Minibinder mutations against a Celeribacter YbjN protein

The target is a YbjN domain-containing protein from Celeribacter.

Target sequence: MLRSTALSATFGALMTLTALPAWAETSVLTFDDLDTFEELLSGFGSVERDTDGEDDPMFRGRISGVPYTLYFYGCENHRDCNNGTFVAYFDGADYSTDAGTINDYNNGYRFGKASVDGDGDLEINYSFAFKGGITREALDDTFDWWRVILEQAEEHFE

Starting binder sequence: SNLTLVEAAQDDVRRAEKFDAPEARSLAERFRAYAEEGARVEGDPEGERRLRRRIDALKDEFLEFKSKWNAQNR

Predicted structure:
């Protein structure tokens, strides 16, 4: 017992002194990781990369047959963007777009924003920030929320 | 809404013409052509159904253009 206790103490001290590796950390994604953004988006439906009218990268996709675009903002020289906005448009002739229905959506659901333009068409948008980086898991969850937002919008405005 | 195919397509011409862009002018010309076809297929239910599907597809193209246009002004 006494010799075993001494050996255990020496073993425990060495284990305690080396307990935490300094290099264990969660990696984050930035605008340099658009290939990963595209990979994650492809899990929700078709997607392709394109450029907008300012030569900034953007994504065009579909989720459950609904076309959408992901735009990037907070950019320097058309690069190093730090936030994004998902946008989907719906033909207002096919949906209930009165002010009360719009207000009920905006008051009743998280993250999504509904508006009607001067032509009576419905816009659903969802903005997210990633300045300073975002984990892969958080980004995937962000994209899954876009799927949920579209499902909620189609059901609500039907 | 009680618009005919012709009236709906002509409304889409006016909507597209509001934008000062080559793509919008192309969309307006294509809607105008569909409005003319709408007049020719009036009273032909199969022709009207086929034309409605084409107009709906073109409307999707216009909505995508509008999304890109508005994104430049945000």
């Amino acid at each position: 017992m006494l010799r075993s206790t001494a050996l255990s103490a020496t073993f425990g001290a060495l284990m305690t002194l080396t307990a935490l590796p300094a290099w264990a950390e969660t990696s984050v994604l930035t605008f340099d990781d658009l290939d990963t953004f595209e990979e994650l988006l492809s899990g929700f439906g078709s997607v392709e990369r394109d450029t907008d009218g300012e030569d900034d990268p953007m994504f065009r996709g579909r989720i459950s047959g609904v076309p959408y675009t992901l735009y990037f903002y907070g950019c320097e020289n058309h690069r190093d963007c730090n936030n994004g906005t998902f946008v989907a448009y719906f033909d207002g002739a096919d949906y209930s777009t009165d002010a009360g229905t719009i207000n009920d959506y905006n008051n009743g659901y998280r993250f999504g924003k509904a508006s009607v333009d001067g032509d009576g068409d419905l816009e659903i948008n969802y903005s997210f920030a990633f300045k300073g980086g975002i984990t892969r898991e958080a980004l995937d969850d962000t994209f899954d929320w876009w799927r949920v937002i579209l499902e909620q919008a189609e059901e609500h405005f039907e | 809404s009680n618009l005919t195919l012709v009236e709906a397509a002509q409304d889409d011409v006016r909507r597209a013409e509001k934008f000062d862009a080559p793509e919008a002018r192309s969309l307006a010309e294509r809607f105008r052509a569909y409005a003319e076809e709408g007049a020719r297929v009036e009273g032909d239910p199969e022709g009207e159904r086929r034309l409605r599907r084409r107009i709906d597809a073109l409307k999707d193209e216009f909505l995508e253009f509008k999304s890109k246009w508005n994104a430049q002004n945000r």

All structures and binding outcomes here are computed predictions, not measurements.

Is the Leu63Trp candidate predicted to bind worse than the starting binder?

Result: No, it is about equivalent, and the start remains the running best. In the binder's third helix, Leu63 rests against target Tyr89 and Phe90. Tryptophan keeps the tyrosine contact but trades the phenylalanine for target Asp91 and Asp121, suggesting room for a larger side chain.

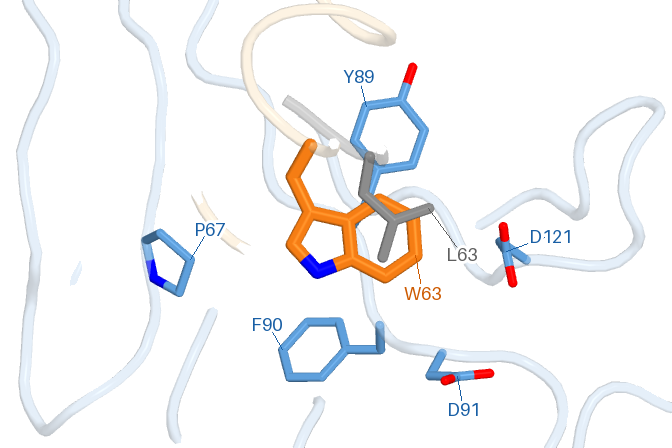
Leu63Trp near target Tyr89, Phe90, Asp91 and Asp121, with the old side chain gray, the new one orange and target residues blue. Here and below, any dashes link polar atoms that lie close in one sampled model; the text goes by what most predictions agree on, which may be fewer bonds.

Could Arg15Gly with Lys66Gln give the binder a tighter hold?

Result: No, the predicted hold is looser. Binder Arg15, in the first helix, forms a salt bridge with target Asp121, while binder Lys66, in the third, pairs with target Asp117, Asp119 and Asp121. The candidate cannot be placed reliably, but removing positive charges from this acidic patch is a plausible cause.

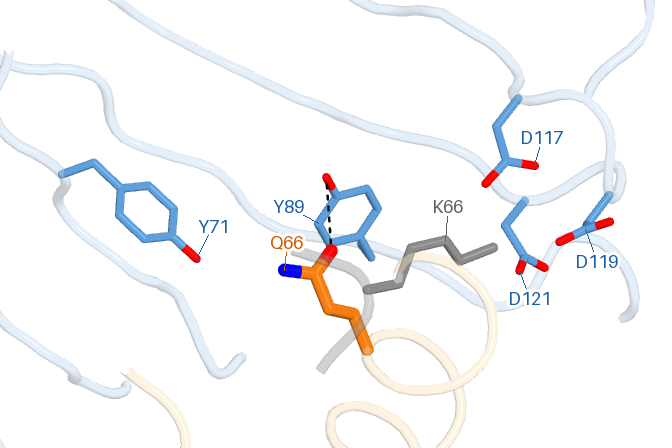
Lys66Gln near target Asp117, Asp119 and Asp121.

Does Lys59His impair binding to the target?

Result: Yes, predicted binding is impaired. The binder's third-helix Lys59 lies against target Asp91 and pairs with its charge. Histidine's contacts are uncertain, though a shorter, mostly neutral side chain probably replaces that salt bridge poorly.

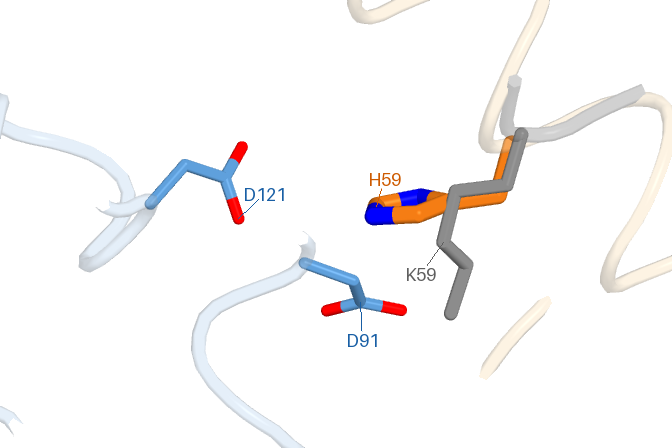
Lys59His laid onto the earlier pose, near target Asp91 and Asp121.

Do Lys66Tyr and Ala71Phe compromise binding relative to the running best?

Result: Yes, they are predicted to compromise it. One removes the lysine serving the target's aspartate cluster, and the other adds bulk where the binder's third-helix Ala71 meets target Tyr71. Lost charge or crowding could be responsible, but no dependable structure tells them apart.

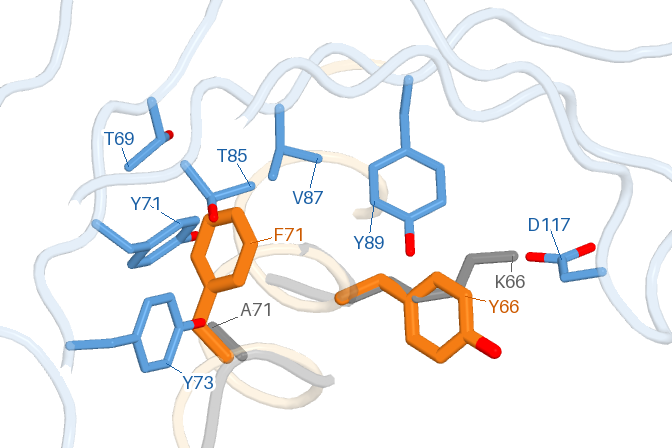
Lys66Tyr and Ala71Phe laid onto the earlier pose, near target Tyr71, Tyr89 and Asp117.

Would Ala71Met with Arg74Tyr likely compromise the binder's hold?

Result: Yes, a weaker hold is expected. The small alanine against target Tyr71 grows again, and the binder's last residue loses the charge that pairs with target Glu123. The new arrangement is unresolved, and neither mutation can be blamed alone.

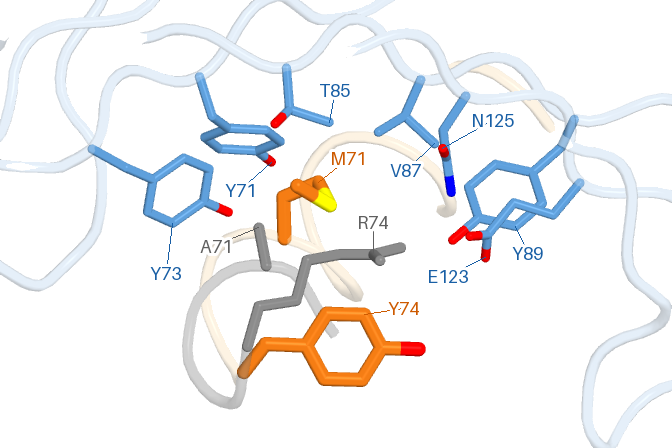
Ala71Met and Arg74Tyr near target Tyr71, Tyr73 and Glu123.

Is this binder improved by Lys68Asp?

Result: It appears so, with a large predicted gain, and this becomes the running best. The third-helix lysine leans on target Met58 and Tyr71. Aspartate gives up the methionine contact, keeps the packing and backbone hydrogen bond to target Tyr71, and adds a side-chain hydrogen bond to it and a salt bridge with target Arg60. A short acid seems well suited to this pair of hydrogen-bond donors.

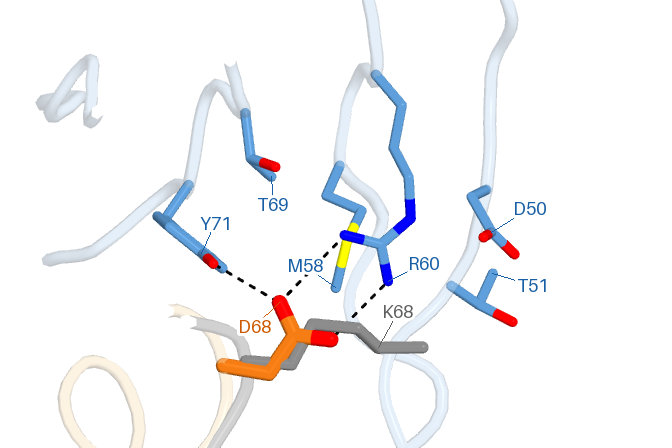
Lys68Asp near target Met58, Arg60 and Tyr71.

Is the candidate with Glu64Asp and Ser67Ala worse at binding than the running best?

Result: Yes, it is predicted to be far worse. The shortened acid at binder position 64, in the third helix, leaves target Arg60 for Arg62 and Pro67. Alanine still touches target Tyr89 but loses the serine's hydrogen bonds to target Tyr71. The binder shifts, and its Asp68 loses a backbone hydrogen bond to that same residue, so the damage may extend beyond the mutated sites.

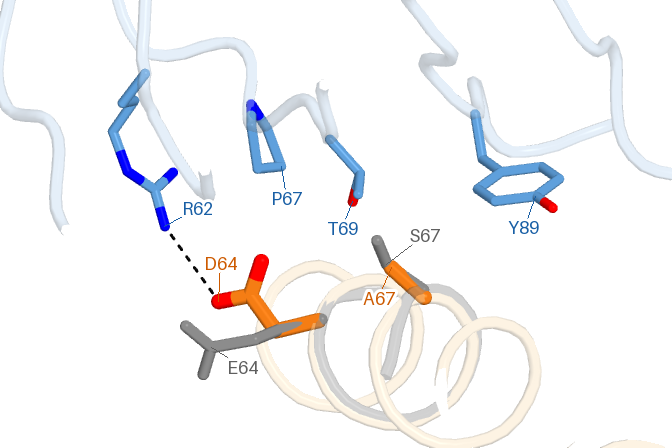
Glu64Asp and Ser67Ala near target Arg62, Pro67 and Tyr89, with the old binder laid onto the new pose.

Could Arg15Asn with Asp68Ala tighten the binder's hold?

Result: No, the modelled hold is far looser. Binder Arg15 now pairs with target Asp119 and Asp121, and binder Asp68 with target Arg60. No trustworthy placement emerges, but neutral replacements would forfeit salt bridges on both helices.

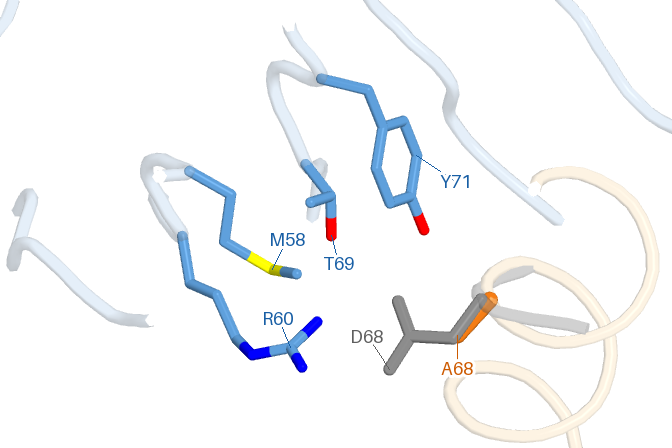
Asp68Ala laid onto the earlier pose, near target Arg60 and Tyr71.

Do Leu63Phe and Glu64Asp impair binding?

Result: Yes, predicted binding is severely impaired. Phenylalanine retains the leucine's current contacts with target Asp91 and Asp121 but loses target Tyr89 and Phe90. Binder Asp64 finds no lasting partner, and as the binder shifts, its Ser67 bonds to target Arg60 instead of Tyr71. The rearrangement may explain the loss.

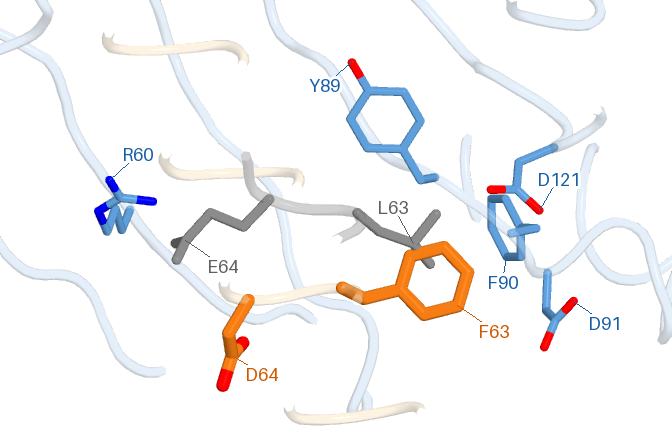
Leu63Phe and Glu64Asp near target Arg60, Tyr89, Phe90 and Asp91.

Do Leu3Arg and Leu63Phe compromise binding relative to the running best?

Result: No, they are a predicted improvement, and both carry forward. Leu3, in the binder's opening loop, has no stable contact, whereas arginine forms salt bridges with target Asp91 and Asp94 and touches target Ala93. Phenylalanine keeps the same packing partners as binder Leu63. The added charge pairing plausibly helps, though its effect is not isolated.

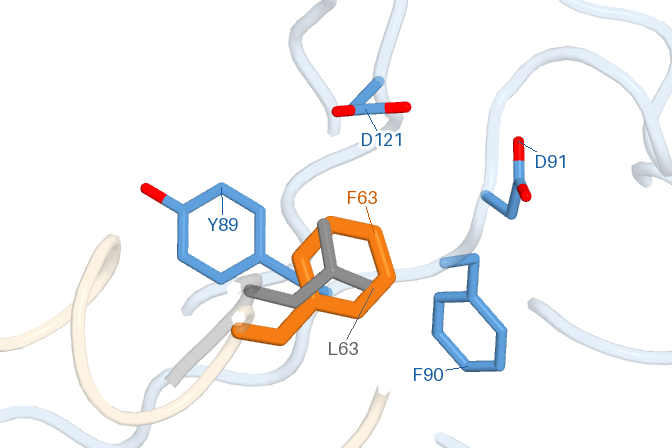
Leu63Phe near target Tyr89, Phe90, Asp91 and Asp121.

Would Lys59Asp likely compromise the binder's hold?

Result: Yes, the predicted loss is large. The lysine's salt bridges to target Asp91 and Asp94 vanish, aspartate makes no lasting contact, and binder Arg3 also loses target Asp94. Together with the histidine result, this suggests the position needs positive charge.

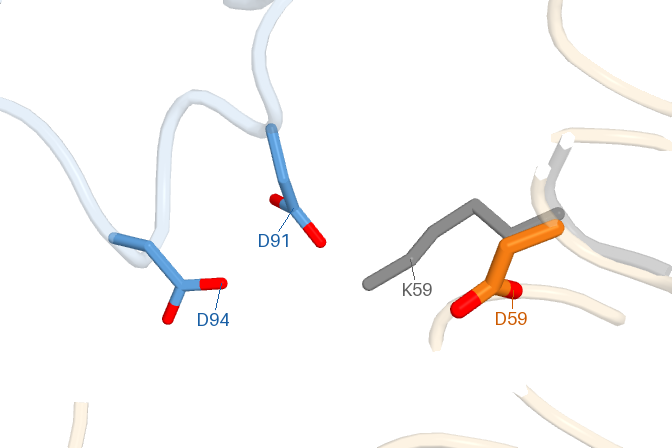
Lys59Asp near target Asp91 and Asp94.

Is this binder improved by Glu64Ala?

Result: It appears not; predicted binding is similar, and the running best stays. Alanine only grazes target Arg60 and Tyr71. It gives up a salt bridge with the arginine but also removes a negative charge near target Asp50, and these effects may cancel. Losing that bridge therefore seems insufficient to explain the Glu64Asp candidates.

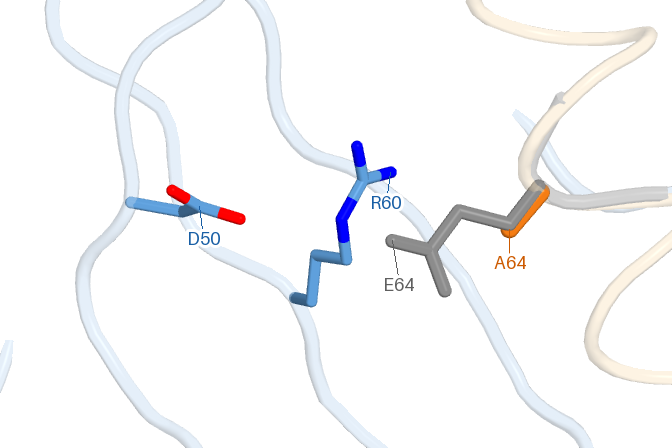
Glu64Ala near target Asp50 and Arg60.

Is the candidate with Asp12Phe and Arg15Lys worse at binding than the running best?

Result: No, it is predicted to be better and takes its place. In the binder's first helix, Asp12 sits near the like-charged target Asp91, and phenylalanine packs against that residue instead. Binder Lys15 preserves the arginine's current salt bridges to target Asp91 and Asp121. Relief of repulsion is a reasonable explanation, although either mutation could contribute.

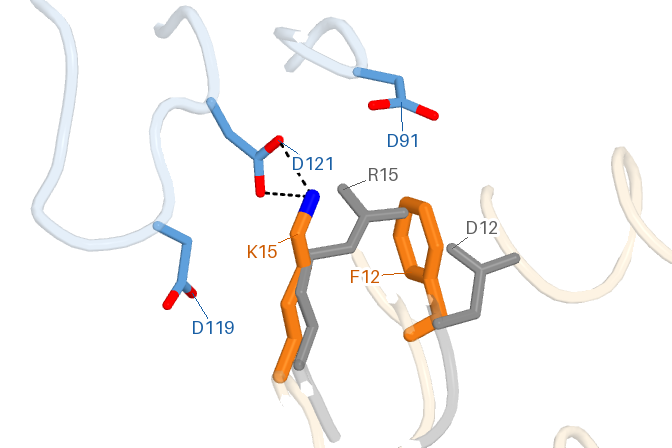
Asp12Phe and Arg15Lys near target Asp91, Asp119 and Asp121.

Could Ser67Leu give the binder a tighter hold?

Result: No, the computed hold stays similar, and serine is retained. Leucine loses the side-chain hydrogen bond to target Tyr71 but keeps the backbone one, and nestles against target Pro67, Tyr68, Thr69, Val87 and Tyr89. Broader packing may compensate for the missing hydroxyl.

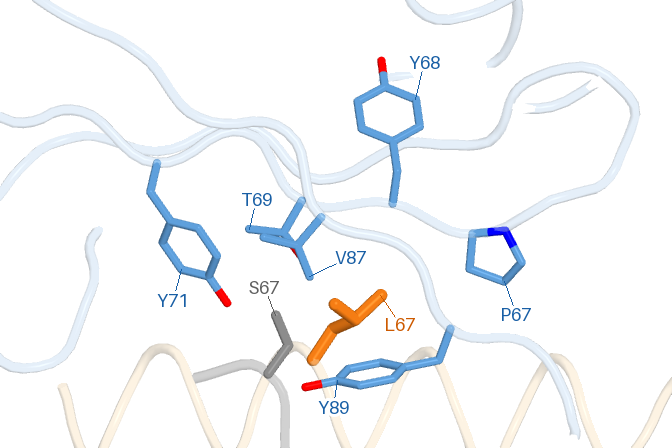
Ser67Leu near target Pro67, Thr69, Tyr71, Val87 and Tyr89.

Does Ser67Glu impair binding?

Result: Yes, predicted binding falls sharply. Glutamate loses the hydrogen bonds to target Tyr71 and the packing against target Tyr89, with no stable replacement. A site that accepts serine or leucine may be unable to accommodate a negative charge.

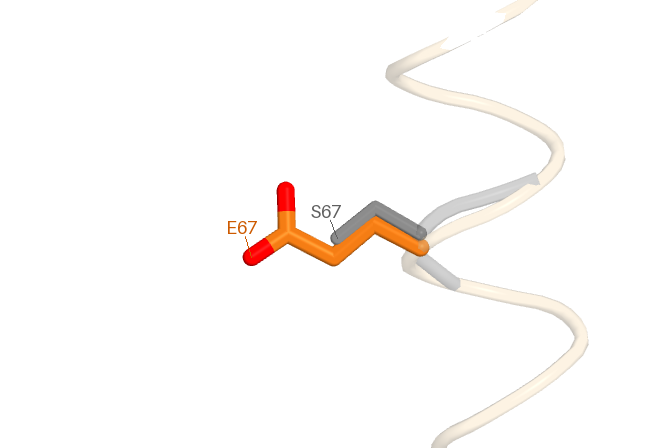
Ser67Glu with the old binder laid onto the new pose and no target residue close enough to draw.

Does Phe63His compromise binding relative to the running best?

Result: No, it is predicted to roughly match it, and phenylalanine stays. Histidine keeps contact with target Tyr89, Phe90, Asp91 and Asp121, adding a hydrogen bond to the last without evident benefit. Filling this site seems to matter more than which side chain fills it.

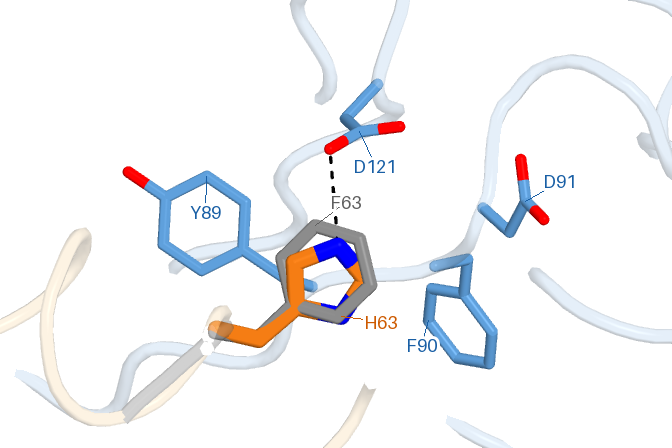
Phe63His near target Tyr89, Phe90, Asp91 and Asp121.

Would Ser67Thr with Arg74Lys likely compromise the binder's hold?

Result: Yes, a far weaker hold is expected. Threonine bonds to target Thr69 instead of Tyr71, and lysine leaves target Glu123 for a salt bridge with target Asp52 and contacts nearby. Binder Glu64 also switches from target Arg60 to Arg62. Both mutations look conservative, yet the new contacts apparently fail to replace the old.

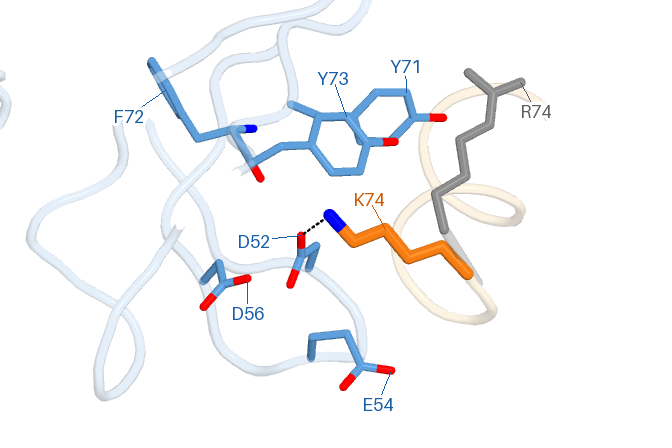
Arg74Lys near target Asp52, Glu54 and Tyr73, with the old binder laid onto the new pose.

The best design overall carries Leu3Arg, Asp12Phe, Arg15Lys, Leu63Phe and Lys68Asp. Its interface is modelled with confidence, and its predicted binding is far better than the start's.

Final binder sequence: SNRTLVEAAQDFVRKAEKFDAPEARSLAERFRAYAEEGARVEGDPEGERRLRRRIDALKDEFFEFKSDWNAQNR

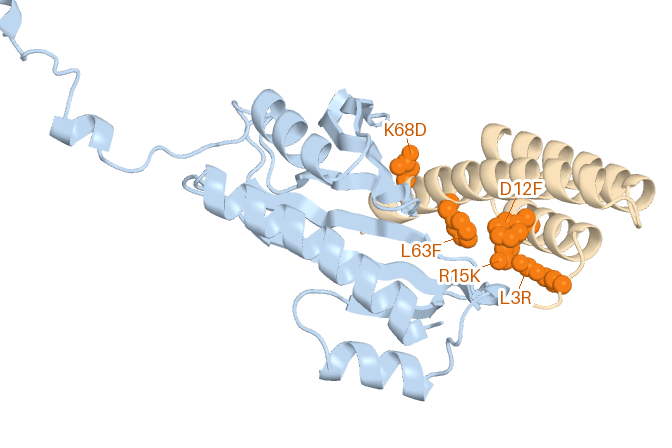
The final complex, with the target pale blue, the binder pale orange and side chains that differ from the start as orange spheres.

What does this target want from a binder?

The predictions favor positive side chains at binder positions 3, 15, 18, 59 and 66, facing target Asp91, Asp94, Asp117, Asp119 and Asp121, with the most direct evidence at position 59. They also favor binder Asp68 against target Arg60 and Tyr71. Binder position 63 accepts leucine or an aromatic ring against target Tyr89, and binder position 67 accepts serine or leucine, both of which preserve the backbone hydrogen bond to target Tyr71. Support for binder Phe12, a small Ala71 and Arg74 comes only from paired mutations.

The predictions argue against acids at binder positions 59 and 67, against removing positive charge opposite the target's aspartates, and against combinations that break the hydrogen bonds to target Tyr71. Binder position 64 tolerates glutamate or alanine, but aspartate deserves caution, since both candidates carrying it shift on the target and are predicted to bind far worse.